Engineer: How does a small helical binder grip a site where greasy side chains sit among amides, charges and exposed loop backbone? The target is a DUF4156 domain-containing protein.

Its sequence is: MKTLLLIAAWIPAVALAAPPRCESWPINMGLVHLKNAGMTDPTKLDESKTKAKLIASEKVGKDLYRQIYDITYRERTGNTIEIITSSEASSEECSMSGVDVYVVSRKIIGQ

The starting 64-residue minibinder is: GKSFFSKVDSSELRLFERKIRKLVRKGKLSKKKAKKVYRLFLRFGDEVSRDNIDWFLERIKNFV

Analyst: It has to cover the nonpolar surface while giving hydrogen-bond partners to the polar groups it buries. The site is mostly helical, including the target's Trp25, Val32 and Asn36, with a loop from Ser95 to Val99 alongside. All structures and outcomes here are computed, and real binding may differ. Each round is compared with the template, the best design so far.

Engineer: What do the binder mutations S49T, N52M and R59Q do together?

Analyst: Computed binding goes down sharply, and no reliable pose emerges. In the template, binder Ser49 hydrogen-bonds to target Asn36, Asn52 to target Lys35 and Asn36, and Arg59 to target Asn28, while also forming a salt bridge with the target's Glu47. Disturbing that polar network may be the cost, but this round cannot single out a mutation.

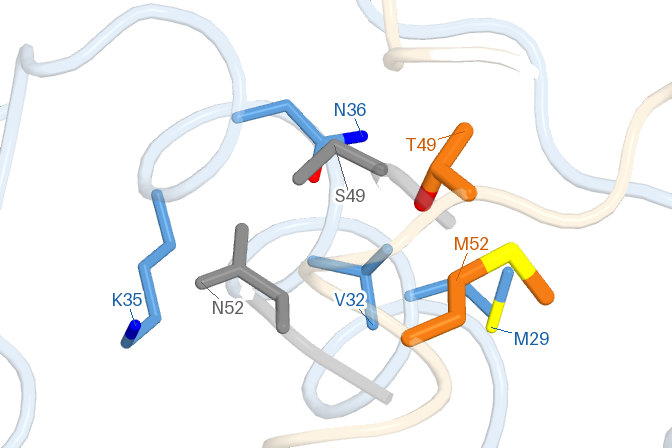
N52M and S49T laid onto the earlier pose near target Val32, Lys35 and Asn36, with old side chains gray, new ones orange and target residues blue. These views use one predicted model apiece and draw its polar contacts as dashes; only those that persist from model to model count as bonds in the text.

Engineer: And F63Q, near the end of the binder's third helix?

Analyst: Computed binding stays about level, so the template stands. Phe63 rests against target Ser24, Trp25 and Ser95, whereas glutamine keeps only Trp25. Elsewhere, binder Asp51 gains a salt bridge to target Lys35 and Ser49 loses its hydrogen bonds to target Asn36, so gains and losses may cancel.

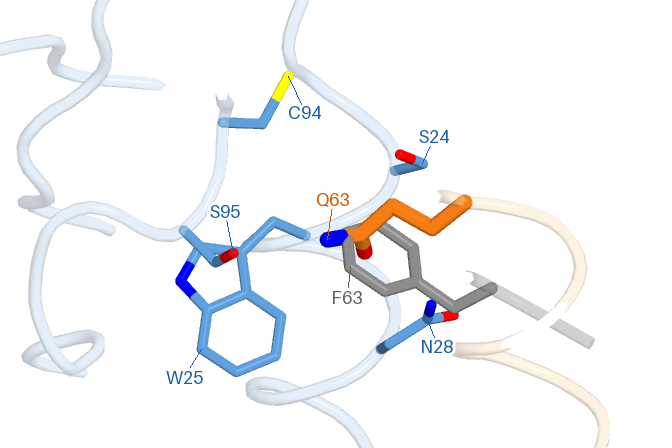
F63Q beside target Ser24, Trp25 and Ser95.

Engineer: What about reversing a charge with E47R?

Analyst: That is expected to hurt, and the pose becomes uncertain. The binder's Glu47, in helix 2, lies against target Met29 and His33 and hydrogen-bonds to His33 and the backbone of Val99, while its own backbone bonds to target Asn36. Arginine is longer and its side chain donates hydrogen bonds rather than accepting them, which probably suits this spot poorly.

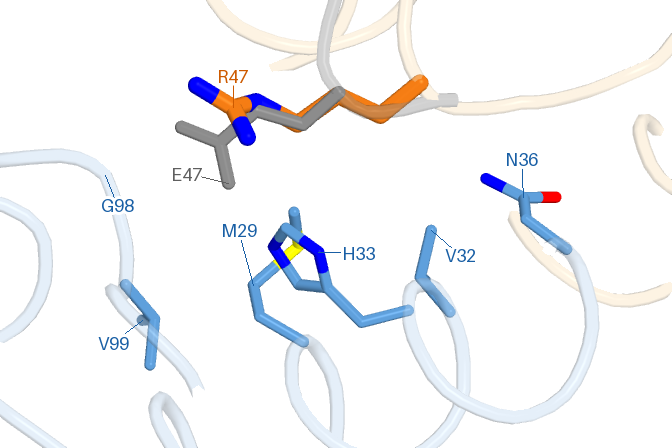
E47R among target Met29, His33, Asn36 and Val99.

Engineer: How do R43Q, I60A and F63I fare as a set?

Analyst: They are predicted to impair binding severely, leaving no dependable pose. Binder Arg43 normally hydrogen-bonds to the backbone of target Met96, Ile60 only grazes target Trp25, and Phe63 lies against it. All three side chains shrink, which could loosen the grip around Trp25 and the loop, though their shares cannot be separated.

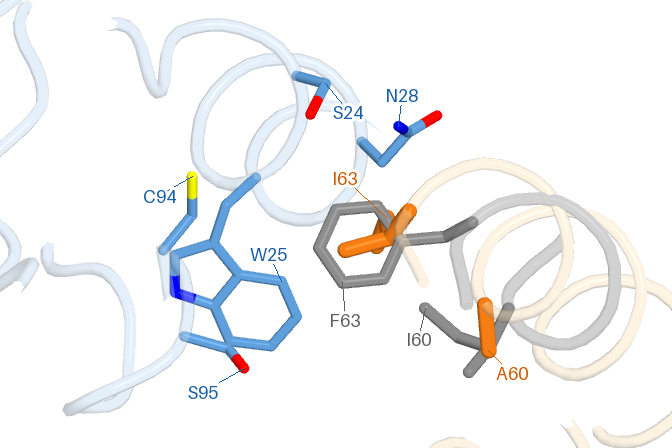
F63I and I60A near target Ser24, Trp25 and Ser95.

Engineer: What happens with E12H, in the binder's first helix?

Analyst: Computed binding goes down, and the placement is unreliable. Glu12 has no lasting contact with the target, so the contacts do not explain this.

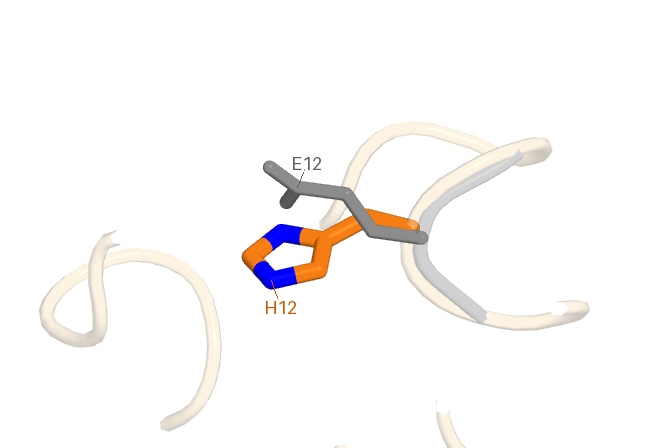
E12H laid onto the earlier pose, with no target residue close enough to draw.

Engineer: And F63W?

Analyst: It is expected to help greatly, and it becomes the template. Binder Trp63 still lies against target Ser24 and Trp25, gives up Ser95, and adds a hydrogen bond to Ser24. Indole offers both a broad face and an NH donor, and that pairing may be the advantage, since glutamine's polarity alone brings no gain.

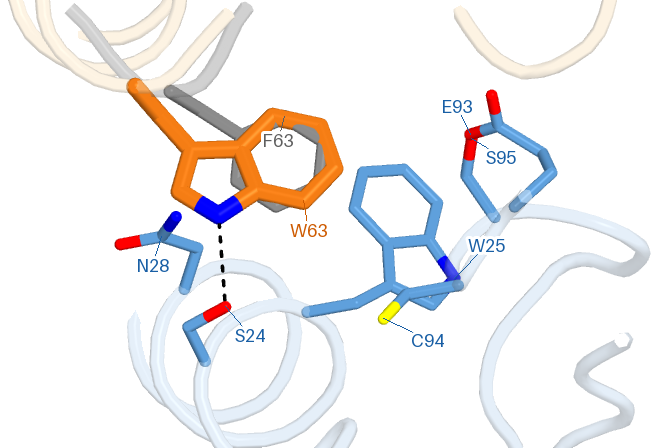
F63W beside target Ser24, Trp25, Asn28 and Ser95.

Engineer: What does W55I do in the binder's third helix?

Analyst: Computed binding falls steeply, with no trustworthy pose. Trp55 spreads over target Leu31, Val32, Lys35 and Pro42, a largely nonpolar patch, since lysine's stem is greasy too. Isoleucine is smaller and branches right beside the backbone, so it may lack the reach to cover it.

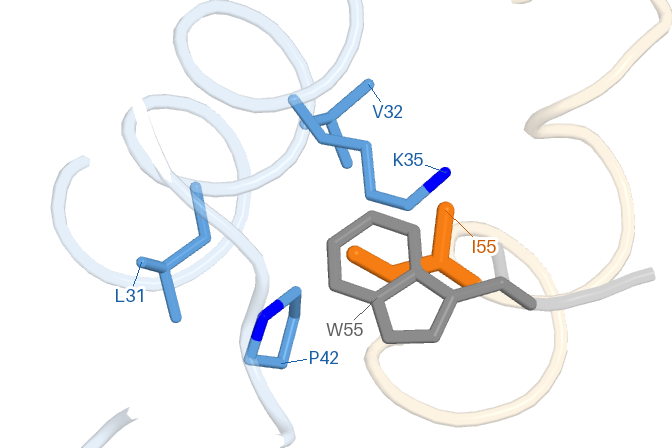
W55I facing target Leu31, Val32, Lys35 and Pro42.

Engineer: How about R43Y, in its second helix?

Analyst: That is predicted to impair binding badly, and the pose is unresolved. Binder Arg43 reaches the backbone of target Met96. A long, flexible donor suits exposed backbone carbonyls, and a rigid tyrosine ring probably cannot present its hydroxyl in the same way.

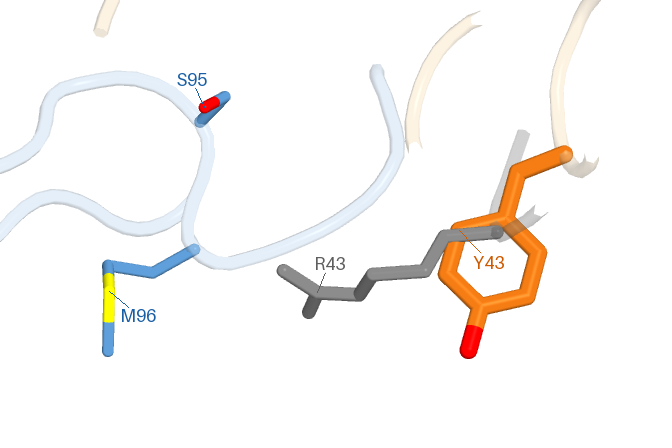
R43Y near target Ser95 and Met96.

Engineer: And next door, F44Q?

Analyst: It is expected to hurt a great deal, with no convincing pose. Binder Phe44 touches both target Trp25 and the loop residues Ser95, Ser97 and Gly98. A flat ring can settle close to such small residues, and a flexible polar amide likely fills that space poorly.

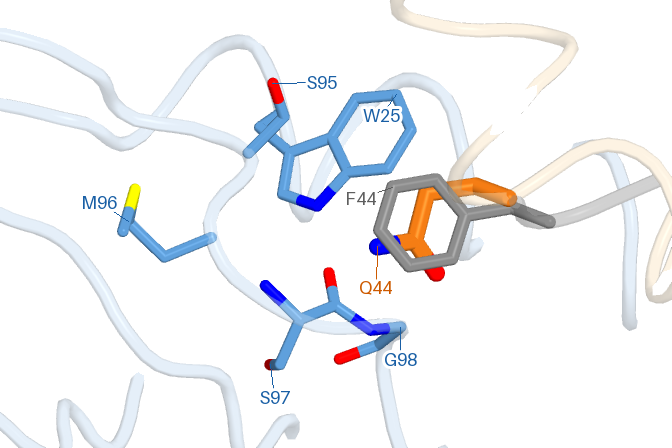
F44Q between target Trp25 and the loop from Ser95 to Gly98.

Engineer: What does S49T do by itself?

Analyst: Computed binding drops heavily, and the pose is in doubt. Ser49, in the loop between binder helices 2 and 3, sits against target Asn36 and bonds to it through backbone and side chain. Threonine keeps the hydroxyl, so its extra methyl may crowd the contact or strain the loop. This mutation could be enough to account for the first round.

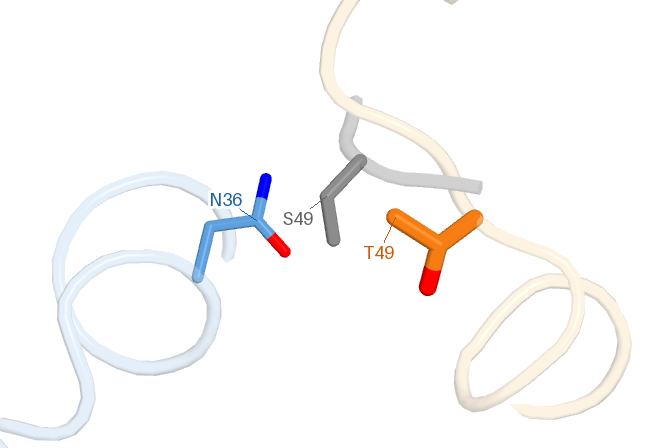
S49T beside target Asn36.

Engineer: What about F56I?

Analyst: The mutation is predicted to impair binding strongly, and no firm pose results. Binder Phe56, in helix 3, rests on target Val32. Isoleucine is just as greasy, so the ring's shape seems to matter, either against the target or within the binder's own core.

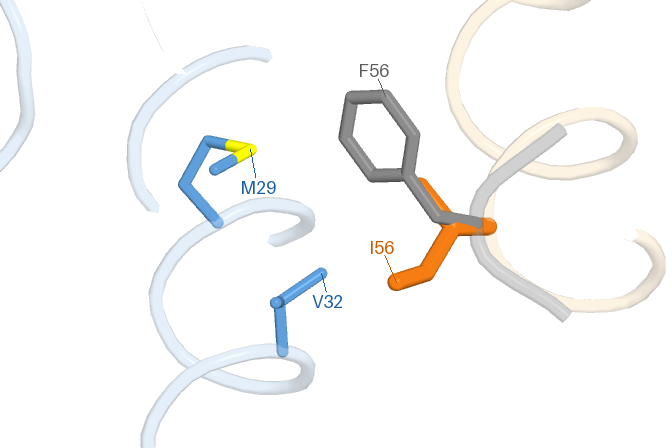
F56I near target Met29 and Val32.

Engineer: How does F44T turn out?

Analyst: Computed binding goes far down. Binder Thr44 keeps target Trp25 and picks up Met29, but loses Ser95, Ser97 and Gly98. Binder Arg43 also shifts its hydrogen bond from the backbone of target Met96 to that of Ser95. As with glutamine, the likely problem is the missing ring between the target's helix and loop.

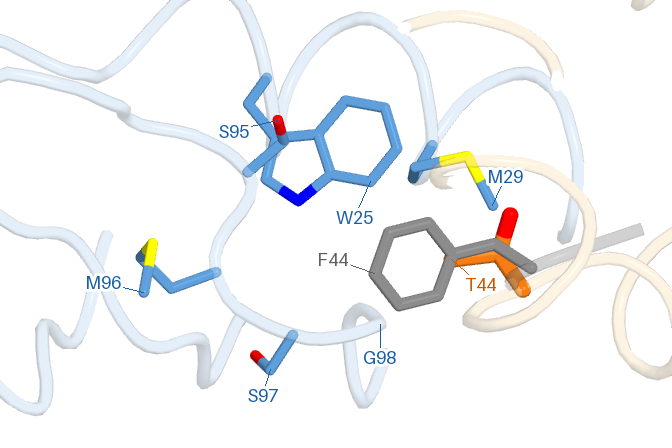
F44T with target Trp25, Met29 and the loop from Ser95 to Gly98.

Engineer: Suppose E47R, S49Q and F56L go in together?

Analyst: The set is expected to hurt severely and gives no credible pose. It alters the binder residues that meet target His33 and Val99, Asn36, and Val32, respectively. E47R is already unfavorable alone, and a bulkier residue 49 or a lost ring at 56 may add to that, but neither of those mutations is isolated.

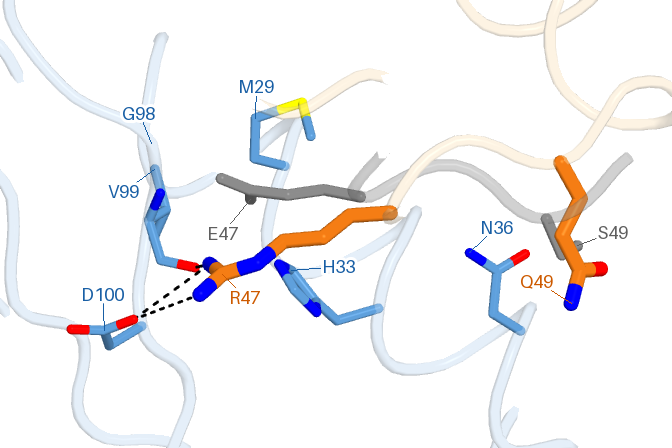
E47R and S49Q near target His33, Asn36 and Val99.

Engineer: And L40Q, F44W and N52R?

Analyst: Computed binding plunges, with no settled pose. Binder Leu40 and Phe44 both touch target Trp25, and Asn52 bonds to target Lys35 and Asn36. Glutamine removes nonpolar surface, tryptophan may overfill the space by the loop, and arginine brings positive charge near Lys35. Any of these could be responsible.

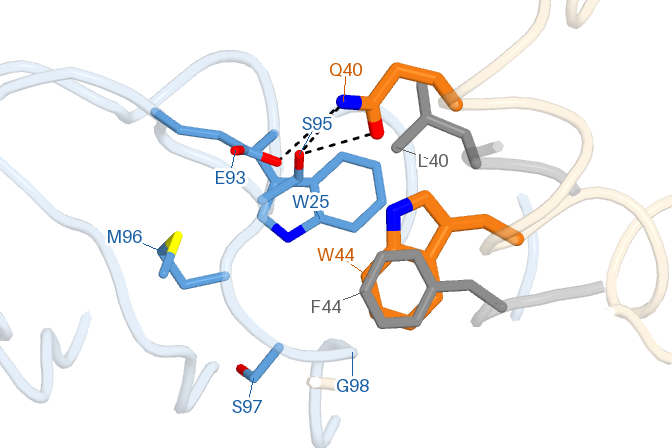
F44W and L40Q near target Trp25, Ser95 and Gly98.

Engineer: What does W55L give?

Analyst: It is predicted to impair binding, though less than isoleucine does. Binder Leu55 keeps target Val32, Lys35 and Pro42 but misses Leu31. Binder Phe56, Arg59 and Ile60 gain contacts with target Met29, Leu31 and Trp25, respectively, while Leu40 leaves target Trp25 and Arg43 loses its bond to target Met96. The binder seems to resettle toward helix 3 at the expense of helix 2.

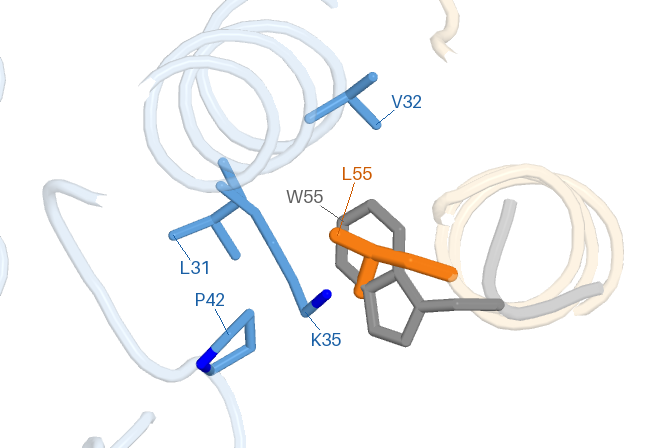
W55L facing target Leu31, Val32, Lys35 and Pro42.

Engineer: And S49A?

Analyst: Computed binding goes up, and this joins F63W in the template. Binder Ala49 loses the side-chain hydrogen bond to target Asn36 but keeps the backbone bond and the close contact, while Arg43 gains a bond to the backbone of target Ser95. Taken with threonine, this suggests that small size matters more here than a hydroxyl.

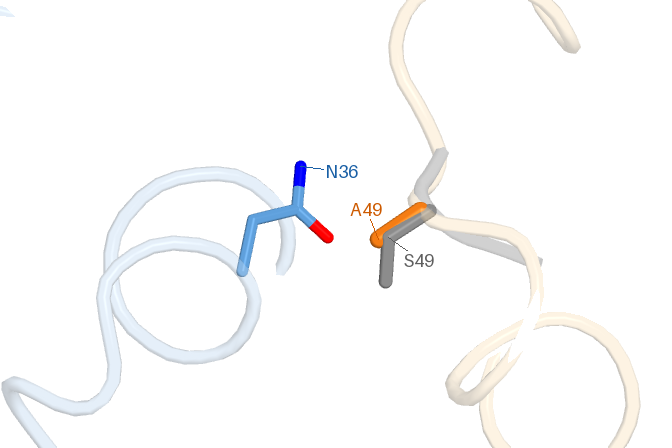
S49A beside target Asn36.

Engineer: What happens when E47Q removes a charge?

Analyst: Computed binding is essentially unchanged, and the template keeps glutamate. Binder Gln47 makes the same contacts, including the hydrogen bonds to target His33, Asn36 and Val99. Length and an accepting oxygen appear to matter more than negative charge, which also fits the result with arginine.

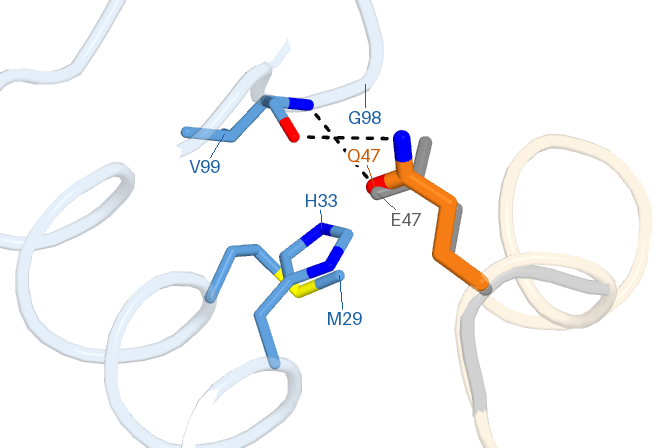
E47Q among target Met29, His33, Gly98 and Val99.

Engineer: How does N52S fare?

Analyst: It is expected to hurt considerably. The shorter binder Ser52 holds on to target Lys35 but loses the bond to Asn36. Farther off, binder Phe44 loses target Ser95, and binder Glu47 loses target Gly98 and its bond to Val99. In this template, asparagine may help keep the whole binder aligned with the loop.

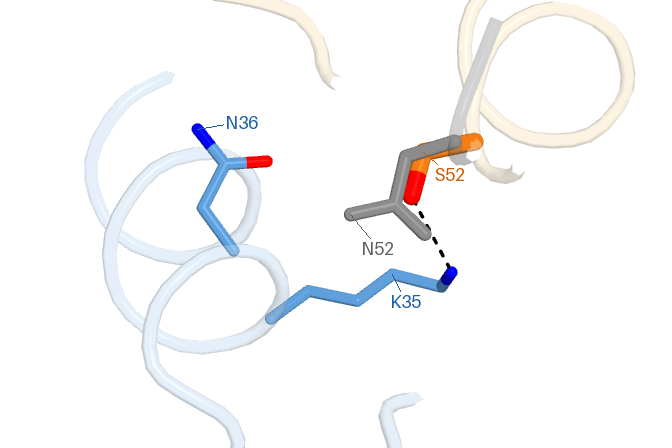
N52S beside target Lys35 and Asn36.

Engineer: And N52S combined with W55L and W63M?

Analyst: Together they are predicted to improve binding, and they become the template. Binder Ser52 now bonds to target Asn36, and Asp51 adds a backbone hydrogen bond with target Lys35. Leu55 covers target Leu31, Val32, Lys35 and Pro42, while Met63 stays on target Ser24 and Trp25 without the hydrogen bond. Binder Phe56 gains target Met29, and Ile60 gains target Trp25.

N52S and W55L are each unfavorable alone on earlier templates, so perhaps the smaller side chains jointly let helix 3 sit closer. W63M never appears alone, and no single mutation can take the credit.

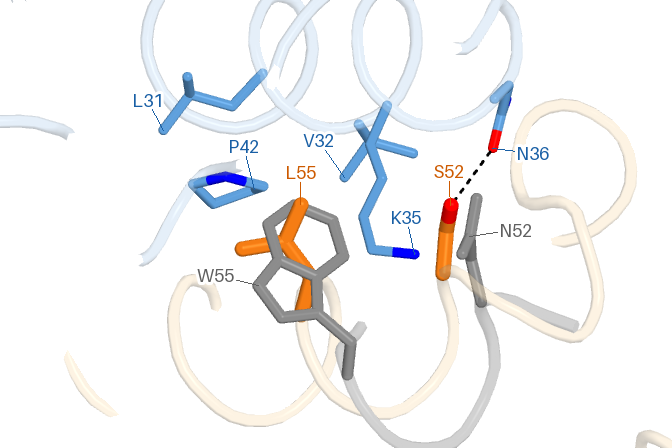
W55L and N52S near target Leu31, Val32, Lys35, Asn36 and Pro42.

Engineer: Which design comes out best overall?

Analyst: That last one, which differs from the start by S49A, N52S, W55L and F63M. Its computed binding is far better than the starting design's, and its interface is predicted with confidence.

Its sequence is: GKSFFSKVDSSELRLFERKIRKLVRKGKLSKKKAKKVYRLFLRFGDEVARDSIDLFLERIKNMV

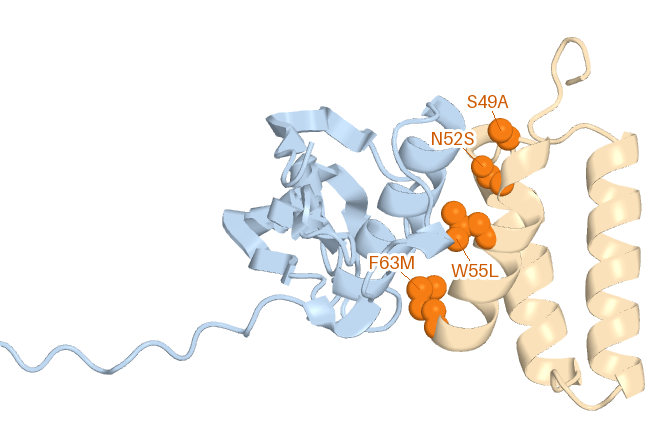
The whole final complex, with the target pale blue, the binder pale orange and side chains that differ from the start as orange spheres.

Engineer: So what does this target want from a binder?

Analyst: Along binder helix 2, the predictions favor arginine at 43 for the target's loop backbone, phenylalanine at 44 between that loop and target Trp25, and glutamate or glutamine at 47 for target His33 and Val99. In the binder's loop, Val48 rests on target Val32, and a small residue at 49, preferably alanine, suits target Asn36.

Along helix 3, they favor a hydrogen-bonding side chain at 52 that reaches target Asn36, nonpolar cover from 55 over target Leu31, Val32 and Pro42, and phenylalanine at 56. Arg59 keeps its links to target Asn28 and Glu47, though it is never varied alone. Positions 52, 55 and 63 are best chosen together: asparagine with two tryptophans does well, and serine, leucine and methionine do better as a set.

The predictions argue against tyrosine at 43, polar replacements at 44, arginine at 47, threonine at 49, isoleucine at 55 or 56, and shrinking 52 or 55 in isolation.